# Tuning a minibinder against argininosuccinate lyase

The binder covers a stretch of β-sheet and adjoining loops on argininosuccinate lyase from Caenimonas koreensis, a surface where aromatic rings lie among acidic side chains and lysines.

Target sequence: MLLAALLPIANTAVAGDADFVLSNRTGYDIESVFVVPTKQKNWGKDHLGDGILANGKSRKISFDKQSTNCVYDIAIHWVGYDSSHDRSWERIDLCAIHKISLYYNEKTDVTTMKAE

Starting binder, 94 residues: MKAKLKRIIELMPFVGNLAAKLKFEITDDAGKKFPAVVYVSIDEDGTSEALIDVPDDVTLSKSVQNRLKSIAENAFKELLETGKSAEGKEFELN

This is the structural model for those sequences.
């Protein structure tokens, strides 16, 4: 008699909740946050709407409970800066990452996304 | 119902499509004001799409939605083609 039912054979990754908290630690205010499935052809709607994500603040970004997608592209537009300063990150597994912090290094002009 | 275009915010292109976020102040027939944001994309063929975001307690008729989308698409195209911004202009929605 096999006890295979007690083994972790049904260990496939559950298509998960992609909800996450975005923390702005950059020193700059964020005008727009786009989070779209990888390979989507447009940015869709901004998760901030008419608002901003001020420096030092955090926002929970939530997705449709029926969604099974885990992999997203993320793009940021800054208050008071043109699109040449926009930053994006591709193919982020938001089913594995539920907190992201953004940092900015003034000496290198690099915005860093850190999964926490 | 009137719309005042407050801001056109160009975004970096996405998958070859030009993109912008347009912020409007809507004044309803009673004089009450609320924000509307329109996200516009324009593909390589010049075909545009628009998505409207308004507060949860606001419902716009389909004709108003279509008019606002058209205004936003035209404003972004005008900015791209001529460099002239329609920021500050007011439009009738009905």
């Amino acid at each position: 008699m096999l006890l295979a039912a007690l083994l972790p054979i049904a260990n496939t990754a559950v298509a998960g909740d992609a909800d996450f908290v975005l923390s702005n630690r950059t020193g700059y205010d964020i005008e727009s946050v786009f989070v779209v499935p990888t390979k989507q052809k447009n940015w869709g709607k901004d998760h901030l709407g008419d608002g901003i994500l001020a420096n030092g603040k955090s926002r929970k970004i939530s997705f449709d409970k029926q969604s099974t997608n885990c992999v997203y592209d993320i793009a940021i537009h800054w208050v008071g800066y043109d699109s040449s300063h926009d930053r994006s990150w591709e193919r982020i597994d938001l089913c594995a990452i539920h907190k992201i912090s953004l940092y900015y290094n003034e000496k290198t002009d690099v915005t860093t996304m850190k999964a926490e | 119902m009137k719309a005042k275009l407050k801001r056109i915010i160009e975004l970096m292109p996405f998958v070859g499509n030009l993109a912008a976020k347009l912020k409007f102040e809507i004044t309803d027939d009673a004089g009450k004001k609320f924000p509307a944001v329109v996200y516009v994309s324009i593909d390589e063929d010049g075909t545009s799409e628009a998505l409207i975001d308004v507060p949860d307690d606001v419902t716009l008729s389909k004709s108003v939605q279509n008019r606002l989308k058209s205004i936003a698409e035209n404003a972004f195209k005008e900015l791209l083609e001529t460099g002239k911004s329609a920021e500050g202009k007011e439009f009738e929605l009905n």

All structures and binding changes here are computational predictions, not observations. Each round mutates the incumbent, the best design so far.

## Round 1

If you try leucine in place of Val37 in the binder, what do you anticipate for binding?

Result: A large predicted improvement, making this the incumbent. On strand 3, valine rests against target Asp50, while leucine also reaches Gly49, so the longer nonpolar side chain probably fits this loop better. Other contacts come and go: binder Arg7 gains a salt bridge to target Glu31 and binder Tyr39 a hydrogen bond to target Asp46, while binder Ile52 loses its backbone bond to target Lys45.

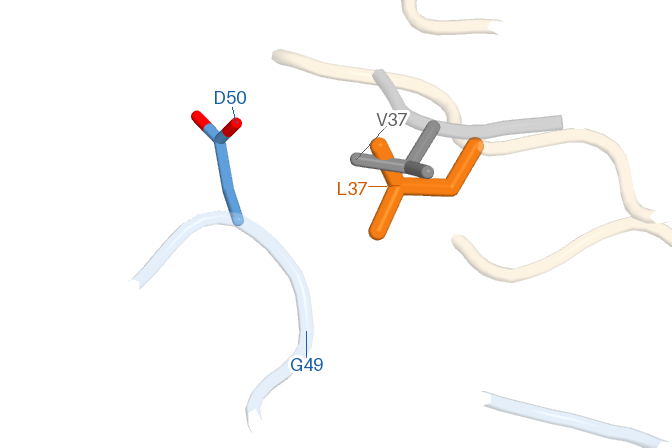
Leucine (orange) in place of Val37 (gray), with target Gly49 and Asp50 (blue). Dashes in these pictures mark polar contacts in a single prediction; only those that persist from model to model count as bonds in the text.

## Round 2

Would you estimate that proline in place of Glu10, lysine in place of Pro13 and valine in place of Leu80 together improve, impair or maintain binding?

Result: They likely improve it, and all are carried forward. Before and after, binder position 10 only grazes target His77 and Ser83, position 13 grazes target Trp43, and helical position 80 makes no lasting contact. The contacts neither explain the gain nor single out a mutation.

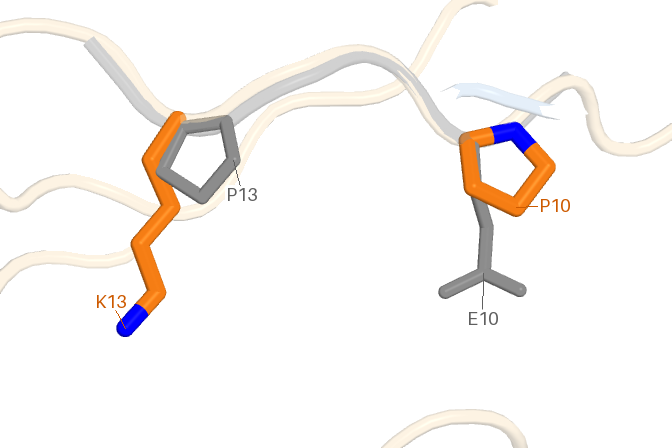
Proline in place of Glu10 and lysine in place of Pro13.

## Round 3

With aspartate in place of Arg7, phenylalanine in place of Ile9 and arginine in place of Met12, is predicted binding stronger or weaker?

Result: Much weaker, as modelled. On strand 1, Asp7 and Phe9 engage the target less than their predecessors. Binder Arg12 loses methionine's backbone hydrogen bond and packing with target Trp43, and brings positive charge near target Arg87. Any of these changes may contribute.

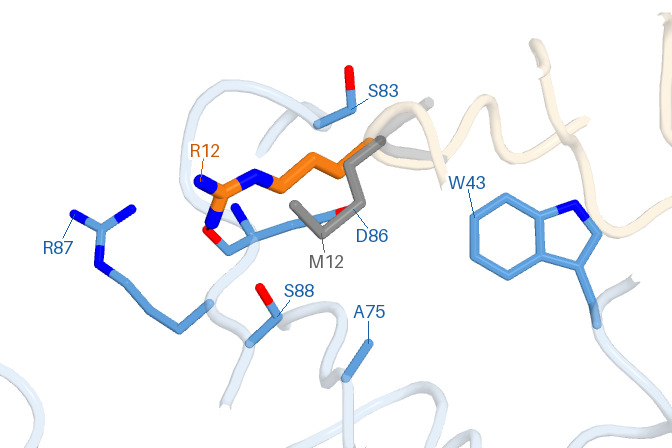
Arginine in place of Met12, with target Trp43, Asp86, Arg87 and Ser88 among the residues drawn.

## Round 4

With arginine in place of Lys21, is the binder expected to bind more tightly than the incumbent?

Result: No; predicted binding is far weaker. This strand 2 position keeps its salt bridges to target Glu31 and Asp46, but loses its hydrogen bond to Ser32 and packing against Asp46. Binder Lys23 also loses its bridge to target Glu31. Arginine's bulkier tip apparently disturbs the polar network despite having the same charge.

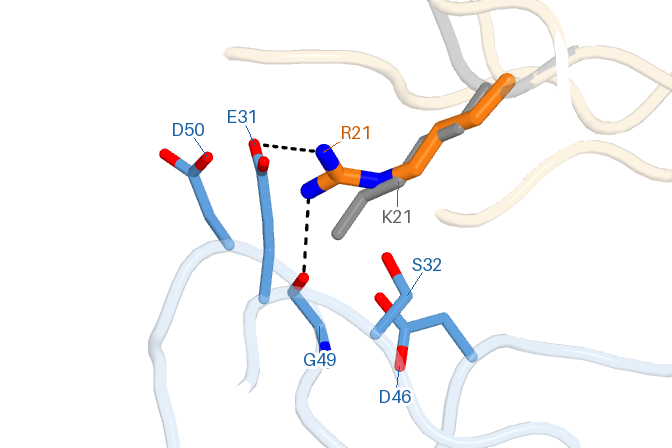
Arginine in place of Lys21, with target Glu31, Ser32, Asp46, Gly49 and Asp50.

## Round 5

True or false: glutamate in place of Val15 strengthens predicted binding?

Result: False; computed binding is essentially unchanged, and the incumbent stays. Either loop residue merely brushes target Gln40 and Lys41, so the added charge seems to find no firm partner.

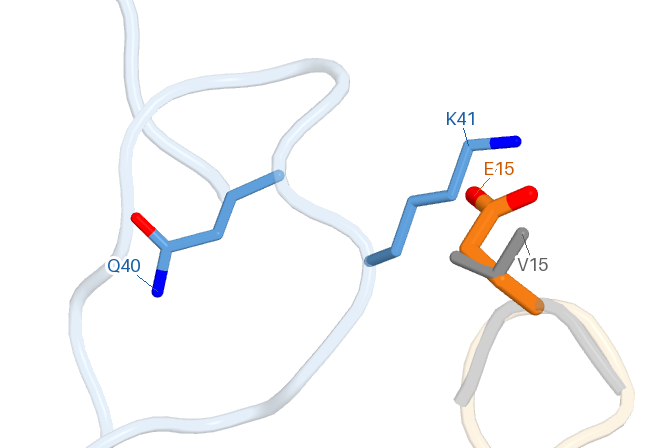
Glutamate in place of Val15, with target Gln40 and Lys41.

## Round 6

What outcome do you anticipate from glutamine in place of Tyr39?

Result: A large predicted decline. From strand 3, tyrosine lies against target Phe34, Lys45 and Asp46 and hydrogen-bonds to the Asp46 backbone. Glutamine keeps only the Phe34 contact, suggesting that spanning this patch takes the broad ring and its hydroxyl.

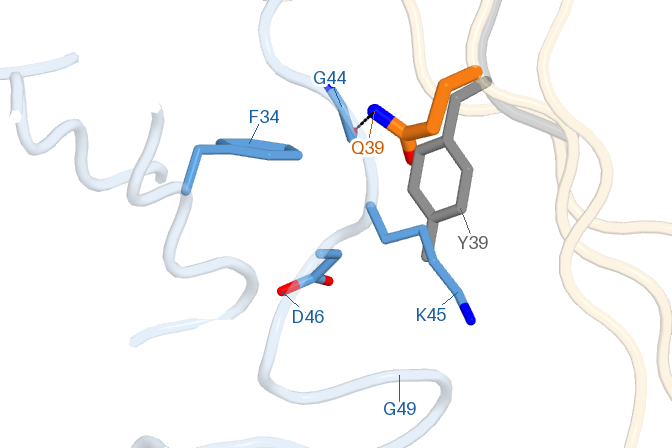
Glutamine in place of Tyr39, with target Phe34, Gly44, Lys45, Asp46 and Gly49.

## Round 7

By your estimate, does glutamine in place of Lys21 improve, impair or maintain binding?

Result: It is predicted to impair binding severely. Glutamine hydrogen-bonds to target Ser32 and Asp46 but, being neutral, cannot form lysine's salt bridges. Hydrogen bonds alone appear insufficient at this acidic site.

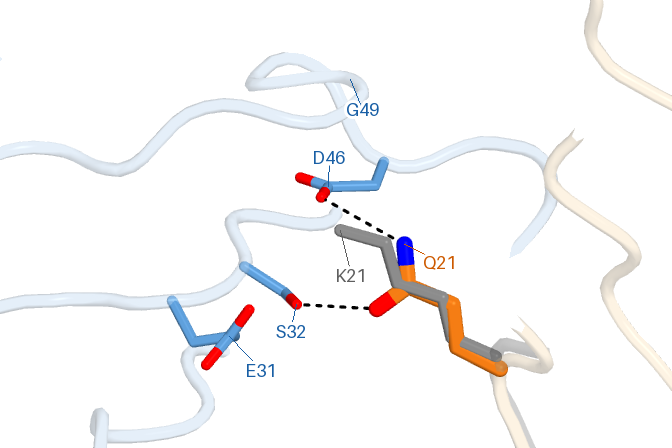
Glutamine in place of Lys21, with target Glu31, Ser32, Asp46 and Gly49.

## Round 8

Stronger or weaker: which do you predict for alanine in place of Leu11, histidine in place of Lys13 and methionine in place of Asn17?

Result: Far weaker in the prediction, which yields no reliable bound arrangement. In the incumbent's loop, Leu11 nestles against target Phe34 and His77, and Asn17 hydrogen-bonds to the backbone of target Lys41. Losing these may matter, but the mutations' effects cannot be separated.

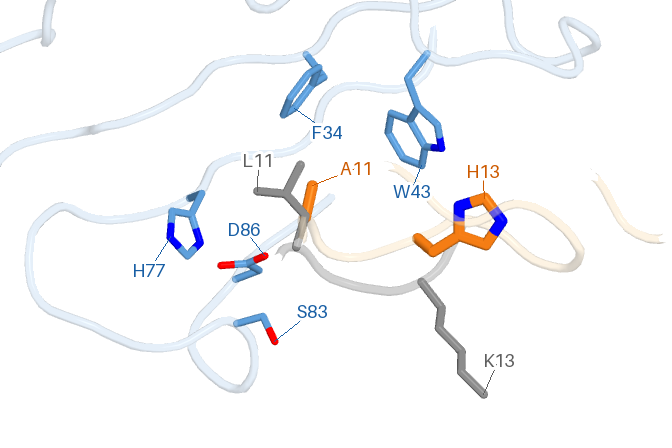
Alanine in place of Leu11 and histidine in place of Lys13, with target Phe34, Trp43, His77, Ser83 and Asp86.

## Round 9

Does valine in place of Ile52 give tighter modelled binding than the incumbent?

Result: No, predicted binding is about the same, so isoleucine stays. Both residues only skim target Lys45 from strand 4, which may be why trimming a carbon matters little.

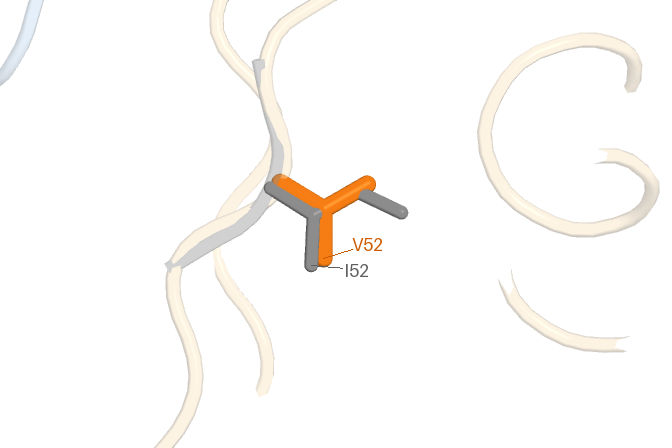
Valine in place of Ile52.

## Round 10

True or false: lysine in place of Tyr39 strengthens computed binding?

Result: False; predicted binding gets much weaker. The binder cannot be placed with confidence, leaving its new contacts unknown. Like glutamine, flexible lysine presumably cannot reproduce the ring's packing.

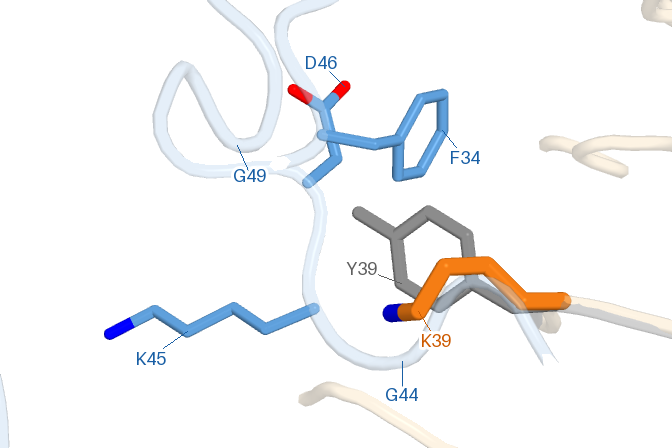
Lysine in place of Tyr39, with target Phe34, Gly44, Lys45, Asp46 and Gly49.

## Round 11

If you try leucine in place of Lys21, what do you expect?

Result: A steep decline in predicted binding. Leucine hardly reaches target Ser32 and Asp46 and makes none of lysine's polar bonds. Binder Leu51 and Asp53 also lose their packing against target Lys45. A nonpolar side chain seems poorly suited to this acidic site.

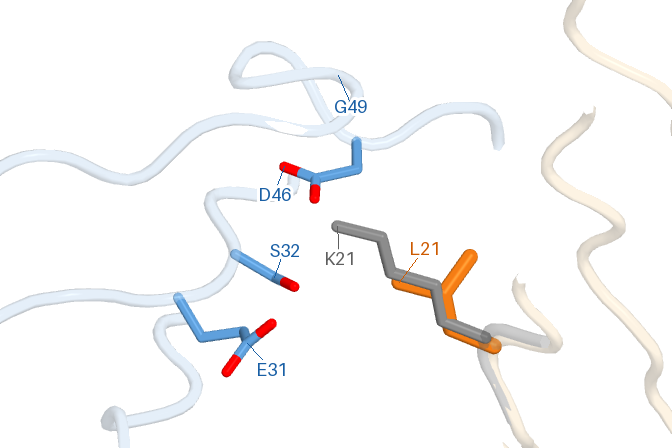
Leucine in place of Lys21, with target Glu31, Ser32, Asp46 and Gly49.

## Round 12

Is glutamate in place of Lys23 likely to improve, impair or maintain binding?

Result: It likely impairs binding. On strand 2, lysine forms salt bridges with target Glu31 and Asp50, whereas glutamate sets a like charge beside Glu31. Repulsion may also explain why binder Lys21 loses its bonds to target Glu31 and Ser32.

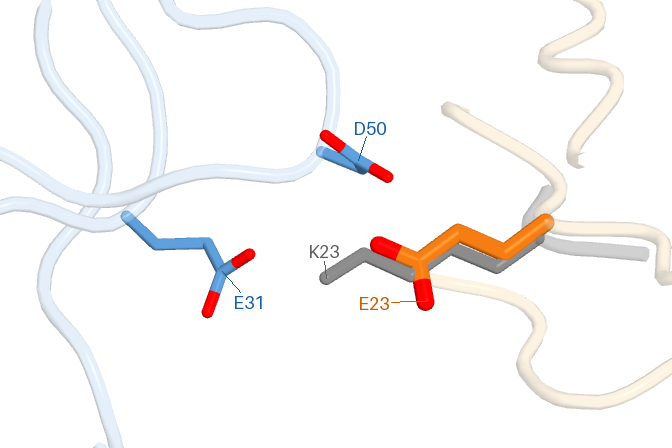
Glutamate in place of Lys23, with target Glu31 and Asp50.

## Round 13

Which word fits predicted binding with serine in place of Pro10, threonine in place of Asn17 and asparagine in place of Leu37: stronger or weaker?

Result: Weaker, as computed. Binder Ser10 and Thr17 preserve the earlier contacts, but Asn37 scarcely meets target Gly49 and Asp50. Binder Lys21 lets go of target Glu31 and Ser32, and binder Met12 no longer packs against target Trp43. Losing leucine is a plausible cause, though it is not isolated here.

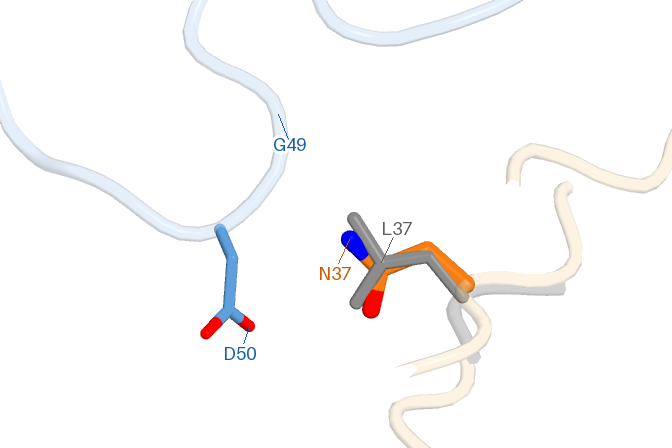
Asparagine in place of Leu37, with target Gly49 and Asp50.

## Round 14

With lysine in place of Leu37, is the binder predicted to hold the target more tightly than the incumbent does?

Result: No; modelled binding is far weaker. Lysine still touches target Gly49 and forms a salt bridge with Asp50, but binder Lys23 loses its own bridge to that aspartate, and binder Lys21 its bridge to target Glu31. The new charge seems to compete with existing pairs.

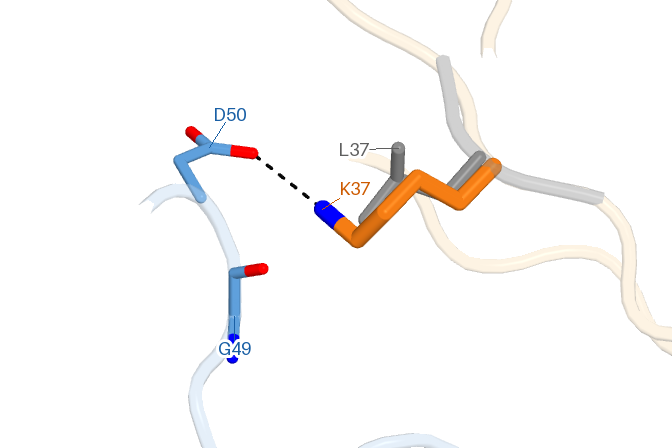
Lysine in place of Leu37, with target Gly49 and Asp50.

## Round 15

True or false: glutamine in place of Arg7, threonine in place of Asn17 and isoleucine in place of Lys21 together strengthen predicted binding?

Result: False; computed binding falls sharply, and no dependable complex emerges. Removing Lys21's salt bridges is a likely cause, given the single mutations there, although the other changes may contribute.

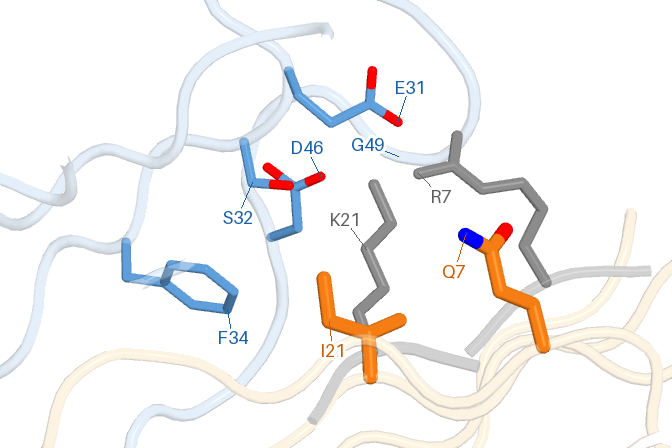
Isoleucine in place of Lys21 and glutamine in place of Arg7, with target Glu31, Ser32, Phe34, Asp46 and Gly49.

## Round 16

What do you anticipate from arginine in place of Phe14?

Result: A predicted improvement, giving a new incumbent. In the binder's loop, phenylalanine sits against target Val36 and Gln40 through Trp43. Arginine keeps the packing on target Lys41, Asn42 and Trp43, adding a salt bridge to Asp73 and hydrogen bonds to the backbones of Pro37, Thr38 and Gln40. Its long stem probably stands in for the ring while its charged tip reaches polar partners.

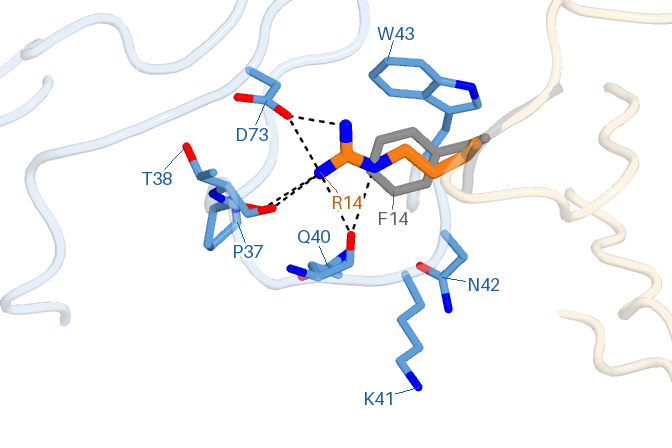
Arginine in place of Phe14, with target Pro37, Thr38, Gln40 through Trp43, and Asp73.

## The best design

The last incumbent is predicted to bind far better than the start. It carries Leu37 from round 1, Pro10, Lys13 and Val80 from round 2, and Arg14 from round 16.

Final sequence: MKAKLKRIIPLMKRVGNLAAKLKFEITDDAGKKFPALVYVSIDEDGTSEALIDVPDDVTLSKSVQNRLKSIAENAFKELVETGKSAEGKEFELN

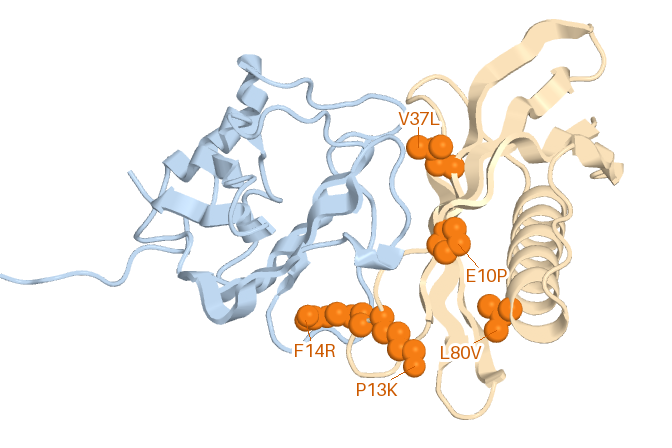
The final complex, with the target pale blue, the binder pale orange and side chains that differ from the start as orange spheres.

## What this target wants

The predictions favor lysines at binder positions 21 and 23, facing the target's acidic Glu31, Asp46 and Asp50. Position 21 appears to need both lysine's charge and its shape. Nearby, they favor binder Leu37 against target Gly49 and Asp50, and binder Tyr39 across target Phe34, Lys45 and Asp46.

At binder position 14, they prefer arginine, which reaches target Asp73 and nearby backbone. The best design also keeps nonpolar Ile9, Leu11 and Met12 against the target's His77, Phe34 and Trp43, though these binder positions are only tested in combinations.

The predictions argue against replacing binder Lys21, even with arginine, putting negative charge at 23, adding a competing lysine at 37, or trading Tyr39 for a flexible polar residue. The mutations tried at peripheral positions 15 and 52 make little predicted difference.